Mutating a minibinder against a phospholipase D-like protein

Target, a phospholipase D-like domain-containing protein from Lactobacillaceae (possibly one domain of it): MQTKDDLRAGIEFGFIDDSVEASGRYQPALLTNQGGDTILDHLTDELHTTKGFTFAVAFVTEGGLIDIKSTLNDLAQKGIRGRLITSNYLDFNQPKVFKELLKLPNVDVRIINENGFHTKAYSFNHGDYTSVIIGSANLTQTALKKNFEWNLRVTSTGADVKIMDRFFRHRKVPLPRKIFKTRISAKMA

Starting binder, 64 residues: MTDEELNELARKAVRRLFEEGLELMAENPLSEEEKERAKEGMANIAEFFIFILGENGDFVFDLS

Predicted complex (target, then binder):
């Protein structure tokens, strides 16, 4: 079963046509922090069962890192590793956020200085499935718990540890044969 | 699945995101800052849909 086919089915049958139930872990979910159902709780649930993760987020704050640090330390004790890809934007509030990131024993940190890195995506390998949370939420306390945010959680079968790498390269390469990249911020009718 | 069918699926997915957004905005009046976050979130989600649906080849996706 192909990762693309699983994600397509989750989008088509769970999100587009909400009268058709995708099976449990494949059901897409829109995560907004509304109604007490925080993005942080979803991230923590994903981290609890992950075998490895990749976060690709442009902006990280000390508050955001504090909220997940205990969970990351628990993963370190289990020998579970993750990756954090972030930007070199200087309006991160500090060298001390980078110092704290470098202290995490189980997180490989990569800082990218490339145009157009505005990704806010969190991927989790669970072995039998891979989940992705993507949308507006940076790794900040307010985005994870308080702001009205817009994230979609989708899944596929199998371990797809390179999905964020492929997505990141897709956004960076102008492909003459791709018709266009489109932003929803265009006017709605 | 043909390229045309993939494009139609991507269009439906993006349309559903817009409909969901309009419903949430009607239920929760948003500040200007919250509207900008919603636009950014929907754009990133739509780019992910296009990536997933188009990984196996070229296709046309037109929001106009």
């Amino acid at each position: 079963m192909q990762t693309k086919d699983d994600l397509r089915a989750g989008i088509e049958f769970g999100f587009i046509d909400d009268s058709v139930e995708a099976s449990g872990r494949y059901q897409p979910a829109l995560l907004t922090n509304q109604g007490g159902d925080t993005i942080l709780d979803h991230l923590t649930d994903e981290l609890h069962t992950t075998k490895g993760f990749t976060f690709a987020v442009a902006f990280v704050t000390e508050g955001g890192l504090i909220d997940i640090k205990s969970t990351l330390n628990d993963l370190a004790q289990k020998g579970i590793r993750g990756r954090l890809i972030t930007s070199n934007y200087l309006d991160f509030n500090q060298p001390k956020v980078f110092k704290e990131l470098l202290k995490l024993p189980n997180v490989d940190v990569r800082i990218i200085n490339e145009n157009g890195f505005h990704t806010k995506a969190y991927s989790f390998n669970h072995g039998d499935y891979t989940s992705v949370i993507i949308g507006s939420a940076n790794l900040t306390q307010t985005a994870l718990k308080k702001n009205f945010e817009w994230n979609l959680r989708v899944t596929s079968t199998g371990a797809d540890v390179k999905i964020m790498d492929r997505f990141f390269r897709h956004r960076k390469v102008p492909l003459p044969r791709k018709i266009f990249k489109t932003r929803i911020s265009a006017k709605m009718a | 699945m043909t390229d045309e069918e993939l494009n139609e699926l991507a269009r439906k997915a993006v349309r559903r995101l817009f409909e969901e957004g309009l419903e949430l905005m009607a239920e929760n009046p948003l500040s200007e800052e919250e509207k900008e976050r919603a636009k950014e979130g929907m754009a990133n989600i739509a780019e992910f849909f296009i990536f997933i649906l188009g990984e196996n080849g070229d296709f046309v996706f037109d929001l106009s």

The site on the target combines a largely hydrophobic surface, including L30, V132, I134, F148, W150 and L152, with helices that contribute L7, I11, F15 and F167. Charged residues such as R8, K120, E149, R166 and R171 offer polar partners. The binder has two helices joined by a loop, followed by a short tail. All structures and binding outcomes here are computed by a model, not measured. Each mutant is built on the best design so far, called the baseline, and compared with it.

The first mutant changes F to M at position 49, in the binder's second helix, and is predicted to bind more tightly. The phenylalanine lies against the target's I11, F15 and L152, whereas methionine keeps only L152 and the binder settles in a different position. A flexible side chain may allow a better overall fit than a rigid ring, though the contacts alone do not explain the gain. M49 enters the baseline.

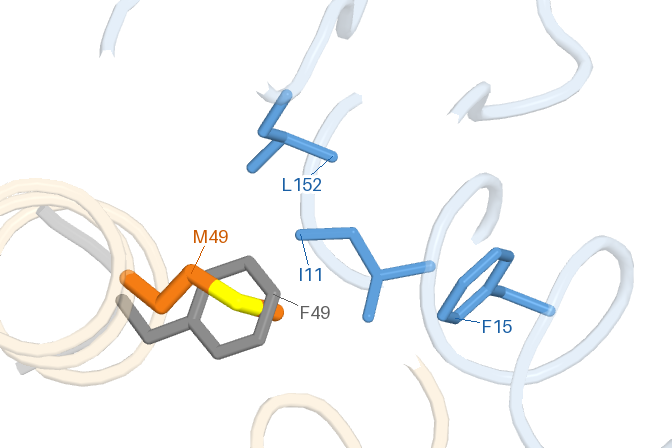
F to M at position 49 with target I11, F15 and L152; in close-ups the old side chain is gray, the new one orange and the target's residues blue. Throughout, dashed lines are the polar contacts of just the one model drawn; the text follows the consensus of the predictions, so the two can differ.

With F to Y at position 51, further along the same helix, the modelled interaction gets weaker. Both rings rest against the target's R166, F167 and H170. Tyrosine adds hydrogen bonding to R166, including its backbone, and binder I52 reaches target I163. The hydroxyl may cost more to remove from water than its new bonds repay. F51 stays.

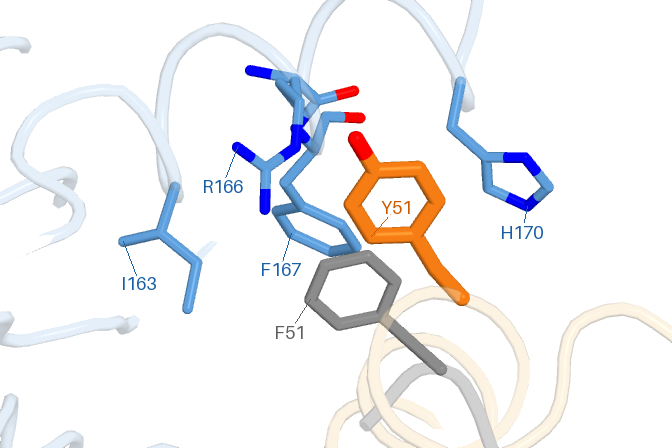
F to Y at position 51, with target I163, R166, F167 and H170.

Changing I to V at position 45, also in the second helix, is expected to hurt. Isoleucine fits against the target's I134, G135, N151 and L152. Valine, one carbon shorter, reaches only I134 and L152. The binder moves, gaining some contacts along its first helix and losing others. The smaller side chain probably leaves this spot underfilled, and I45 is retained.

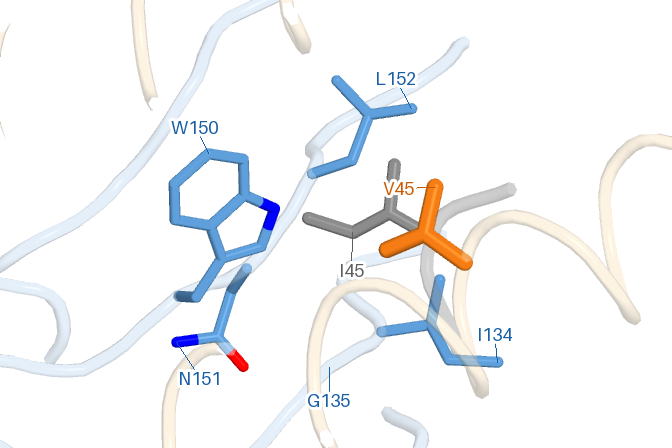
I to V at position 45, with target I134, G135, W150, N151 and L152.

The next mutant pairs E to K at position 27, in the first helix, with G to P at position 54, in the tail, and ranks lower. Neither position holds a lasting contact with the target, before or after. As the binder repositions, its E55 forms a salt bridge with target R169 and its E20 leaves target L30. Proline may constrain the backbone awkwardly, but its effect cannot be separated from the charge reversal. Both mutations are dropped.

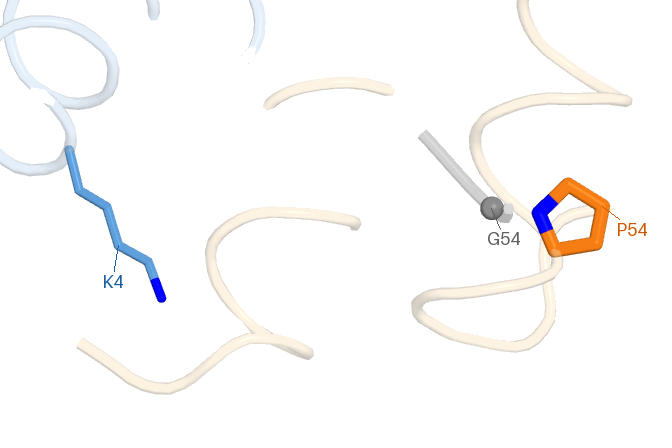
G to P at position 54, with target K4.

L to K at position 9 and V to I at position 14, both in the first helix, leave predicted binding about the same. The leucine contacts target E12, while the lysine lies against target I16 instead. I14 grazes target F15, where valine had no consistent partner. Neighboring contacts rearrange as the binder shifts, with no clear net benefit, so the baseline stands.

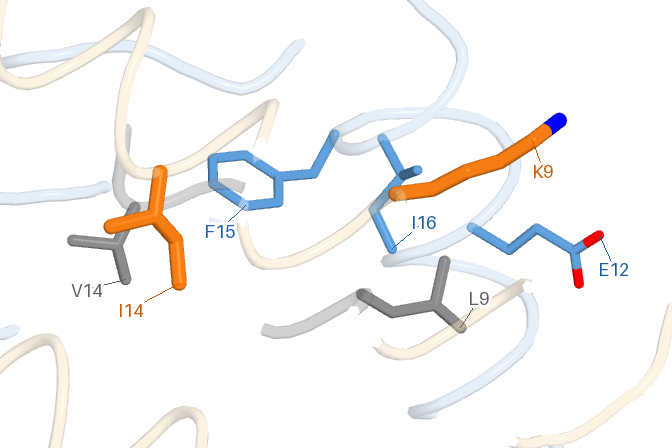
L to K at position 9 and V to I at position 14, with target E12, F15 and I16.

A mutant with N to K at position 28, in the connecting loop, and I to N at position 50, in the second helix, is more likely to bind, by the model. K28 just reaches target Q34, where asparagine made no regular contact. Position 50 stays clear of the target with either residue. In the first helix, binder L6 gains target R8, and binder L17 trades target F15 for P28 and A29, while binder L9 and K12 lose contacts. Lysine's reach could help, as could a polar residue at a position that does no binding, but neither is tested alone. Both are carried forward.

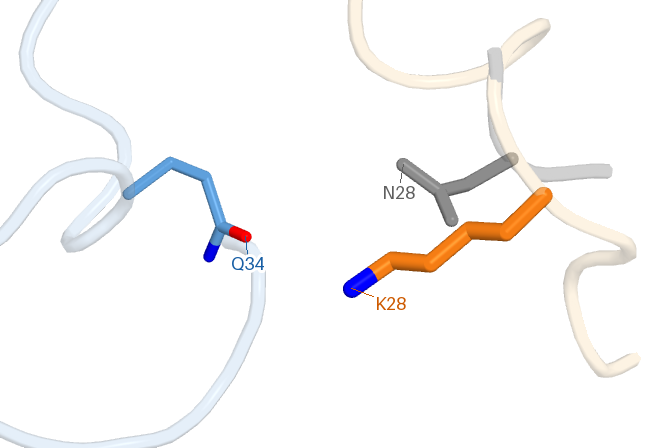
N to K at position 28, with target Q34.

F to M at position 18, in the first helix, together with E to A at position 34, in the second, makes little difference to the ranking. Methionine covers the same target residues as phenylalanine, L30 and W150. A34 sits against target F148, which glutamate only brushed. The binder shifts, its V14 gaining target L152 and its L24 losing F148. These exchanges may offset one another, and neither mutation is kept.

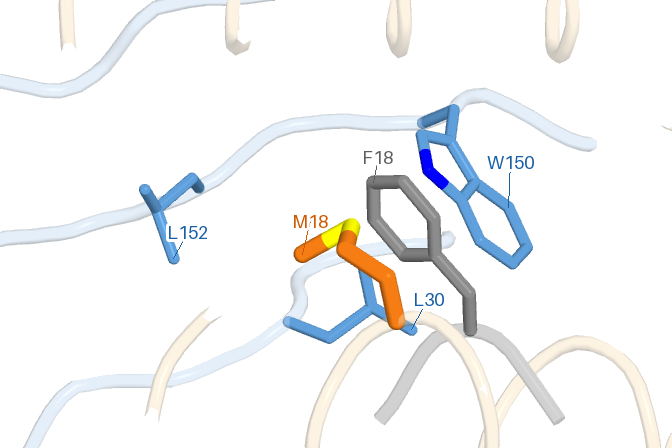
F to M at position 18, with target L30, W150 and L152.

Combining E to P at position 40 with F to Y at position 51, both in the second helix, is predicted to make binding far weaker. The model can no longer place the binder with confidence, so no new contacts can be read. In the baseline, E40 forms a salt bridge with target K120, and F51 meets target R166, F167 and H170. Proline removes the charge and lacks the backbone NH that a helix uses for hydrogen bonding. It plausibly adds to the penalty seen earlier with Y51, though it is not tested alone. The pair is discarded.

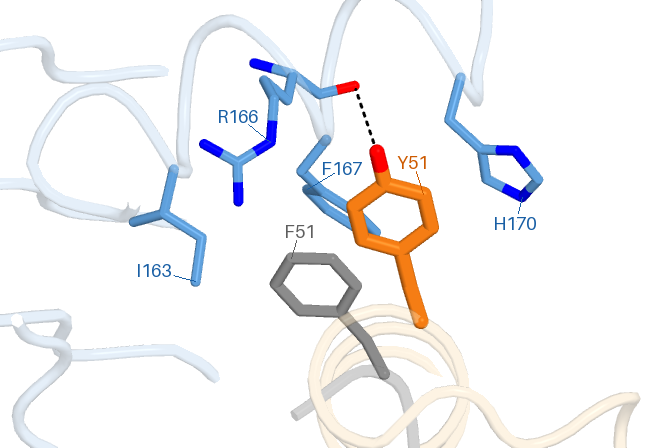
F to Y at position 51, with target I163, R166, F167 and H170.

With E to A at position 34 and G to P at position 57, in the tail, the modelled interaction gets stronger. Position 34 only skims target F148 with either residue, and position 57 remains off the interface. Elsewhere, binder A10 gains target F15 and binder L30 gains F148. Alanine favors a helix and proline stiffens a loop, so the benefit may be indirect. A34 brought no clear gain alongside M18, but that does not establish P57 as the cause. Both join the baseline.

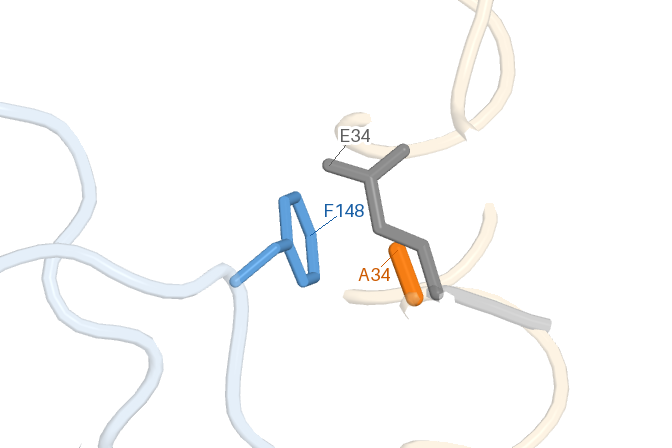
E to A at position 34, with target F148.

The mutant with L to F at position 53, at the end of the second helix, ranks lower. Leucine lightly touches the target's K4 and I11, while phenylalanine finds no stable partner. Among other rearrangements, binder M49 loses target L152 and binder L24 loses F148. The bulkier ring seems to disturb the fit without adding packing of its own. L53 stays.

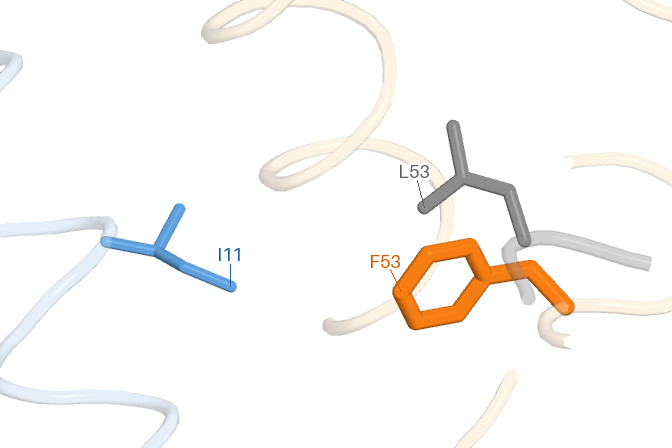
L to F at position 53, with target I11.

P to G at position 29, in the connecting loop, has no clear effect on predicted binding. Neither residue engages the target, although the binder moves and its A10 loses target F15. The loop appears to tolerate the extra flexibility without profiting from it, and P29 remains.

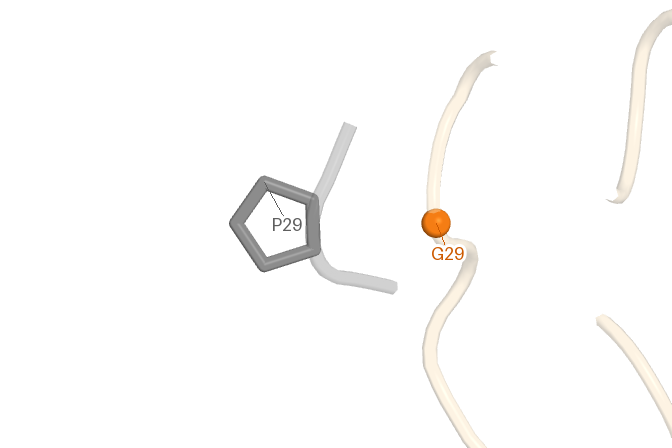
P to G at position 29, with no target residue close enough to be drawn.

Changing I to M at position 45 is expected to hurt badly. In the current baseline, isoleucine contacts the target's I134, G135, W150, N151 and L152. Methionine keeps W150 and L152 and reaches target L30, but gives up I134, G135 and N151. The binder is displaced, and its F18 loses W150. Since shorter valine and longer, unbranched methionine both fall short, this spot probably selects for shape as well as hydrophobicity. I45 is kept.

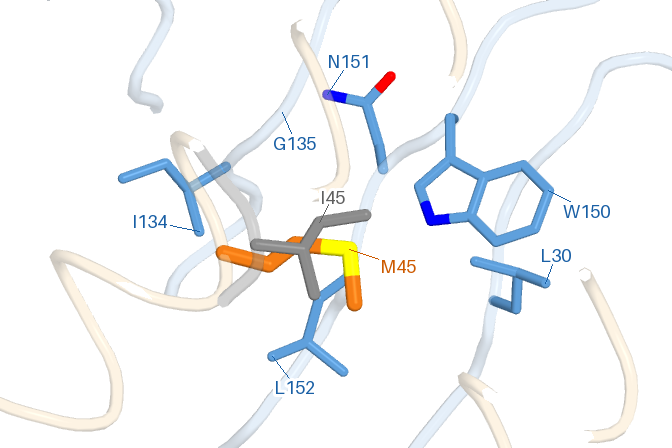
I to M at position 45, with target L30, I134, G135, W150, N151 and L152.

K to N at position 28 with F to L at position 51 gives a mutant predicted to bind more weakly. K28 now hydrogen-bonds to target Q34, and asparagine loses that link. Leucine retains target F167 and H170 but not R166. The binder also shifts, its M25 trading target W150 for Q34. Either mutation could be responsible, and the baseline keeps K28 and F51.

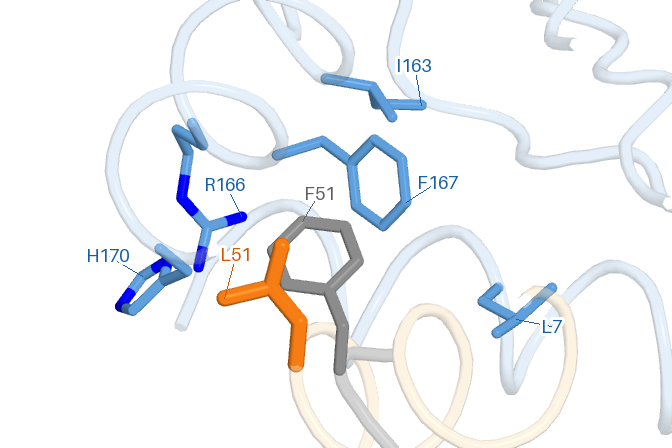
F to L at position 51, with target L7, I163, R166, F167 and H170.

With E to K at position 47, in the second helix, the design is less likely to bind, by the model. Glutamate lies against target F167 and forms a salt bridge with target R171. Lysine instead puts a positive charge near that arginine, and the binder moves, its L24 losing target F148. Replacing attraction with repulsion is the likely cause. E47 stays.

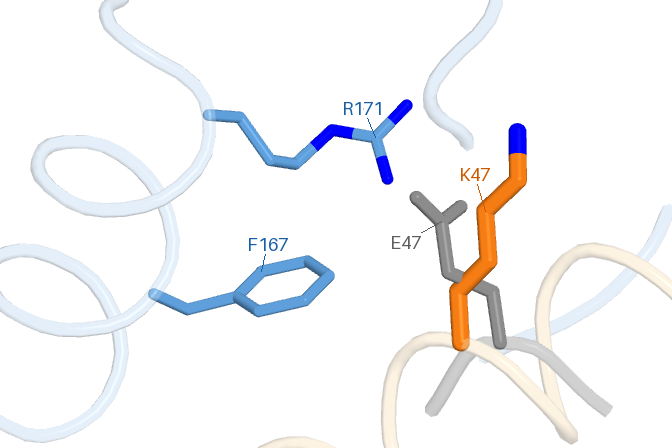
E to K at position 47, with target F167 and R171.

L to K at position 9 combined with P to G at position 29 ranks about level with the baseline. Leucine here makes only a glancing contact with target F15, while lysine again lies against target I16. Position 29 stays away from the target. This agrees with the earlier signs that both positions are tolerant, and neither mutation is adopted.

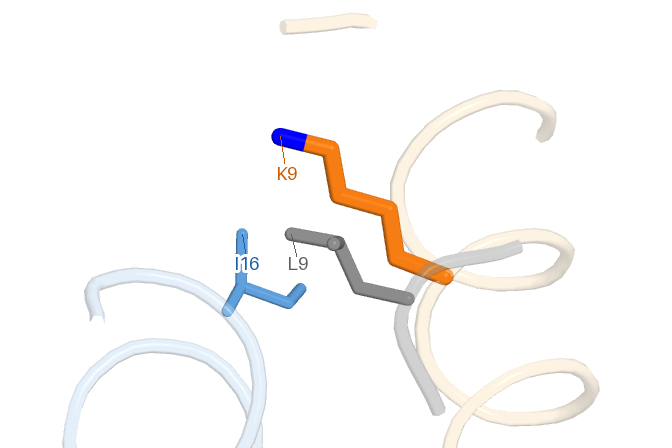
L to K at position 9, with target I16.

L to V at position 6, in the first helix, leaves the modelled interaction essentially unchanged. Valine preserves leucine's contact with target R8 and adds target I11, while binder V14 gains target F15. These added contacts bring no clear advantage, so L6 remains.

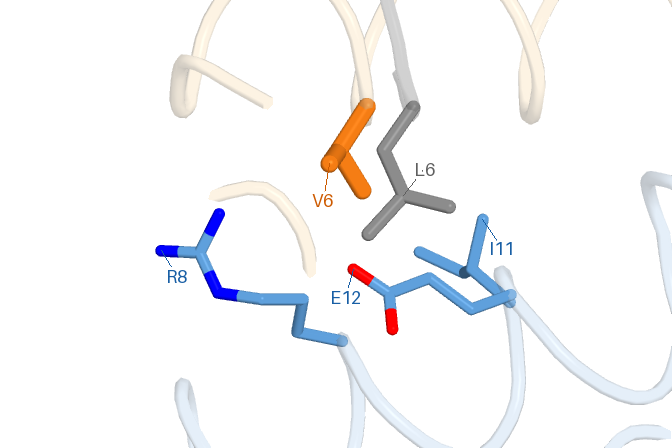
L to V at position 6, with target R8, I11 and E12.

The best design carries F to M at position 49, N to K at position 28, I to N at position 50, E to A at position 34 and G to P at position 57. It ranks far higher than the start, and the model is confident of its interface.

Final binder: MTDEELNELARKAVRRLFEEGLELMAEKPLSEEAKERAKEGMANIAEFMNFILGENPDFVFDLS

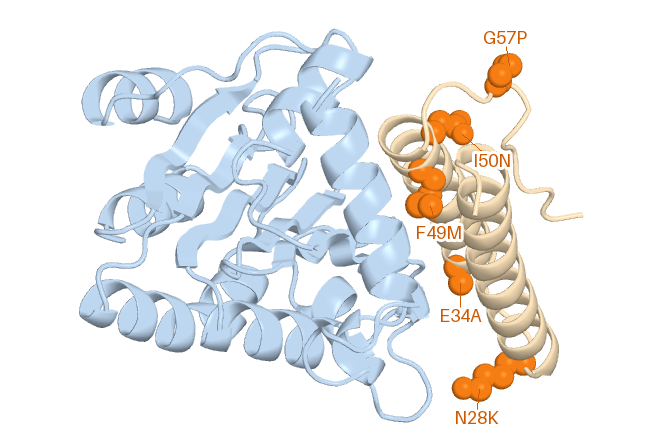
The whole final complex, with the target pale blue, the binder pale orange and side chains that differ from the start as orange spheres.

Against this target, the predictions favor a binder whose second helix presents well-fitted hydrophobic side chains. They prefer isoleucine at 45 against target I134, G135, W150, N151 and L152, methionine at 49 against target L152, and phenylalanine at 51 against target R166, F167 and H170. Binder F48, never varied, covers target V132, I134 and F167. Binder F18, L22, L24, M25, L30, A38 and M42 supply a nonpolar surface around target F148 and W150.

The favored polar contacts are complementary. Glutamate at binder position 47 faces target R171, and the best model also pairs binder E40 with target K120, binder R37 with target E149, and binder K28 with target Q34. N50 and P57 accompany predicted gains without contacting the target, though, like K28 and A34, they have support only in combination. Binder positions 6, 9 and 29 tolerate the substitutions tried.

The predictions argue against valine or methionine at 45, a positive charge at 47, tyrosine at 51, phenylalanine at 53 and, probably, proline within the second helix. They do not reliably reward an extra contact or hydrogen bond, so each mutation is best judged by the modelled fit of the whole binder.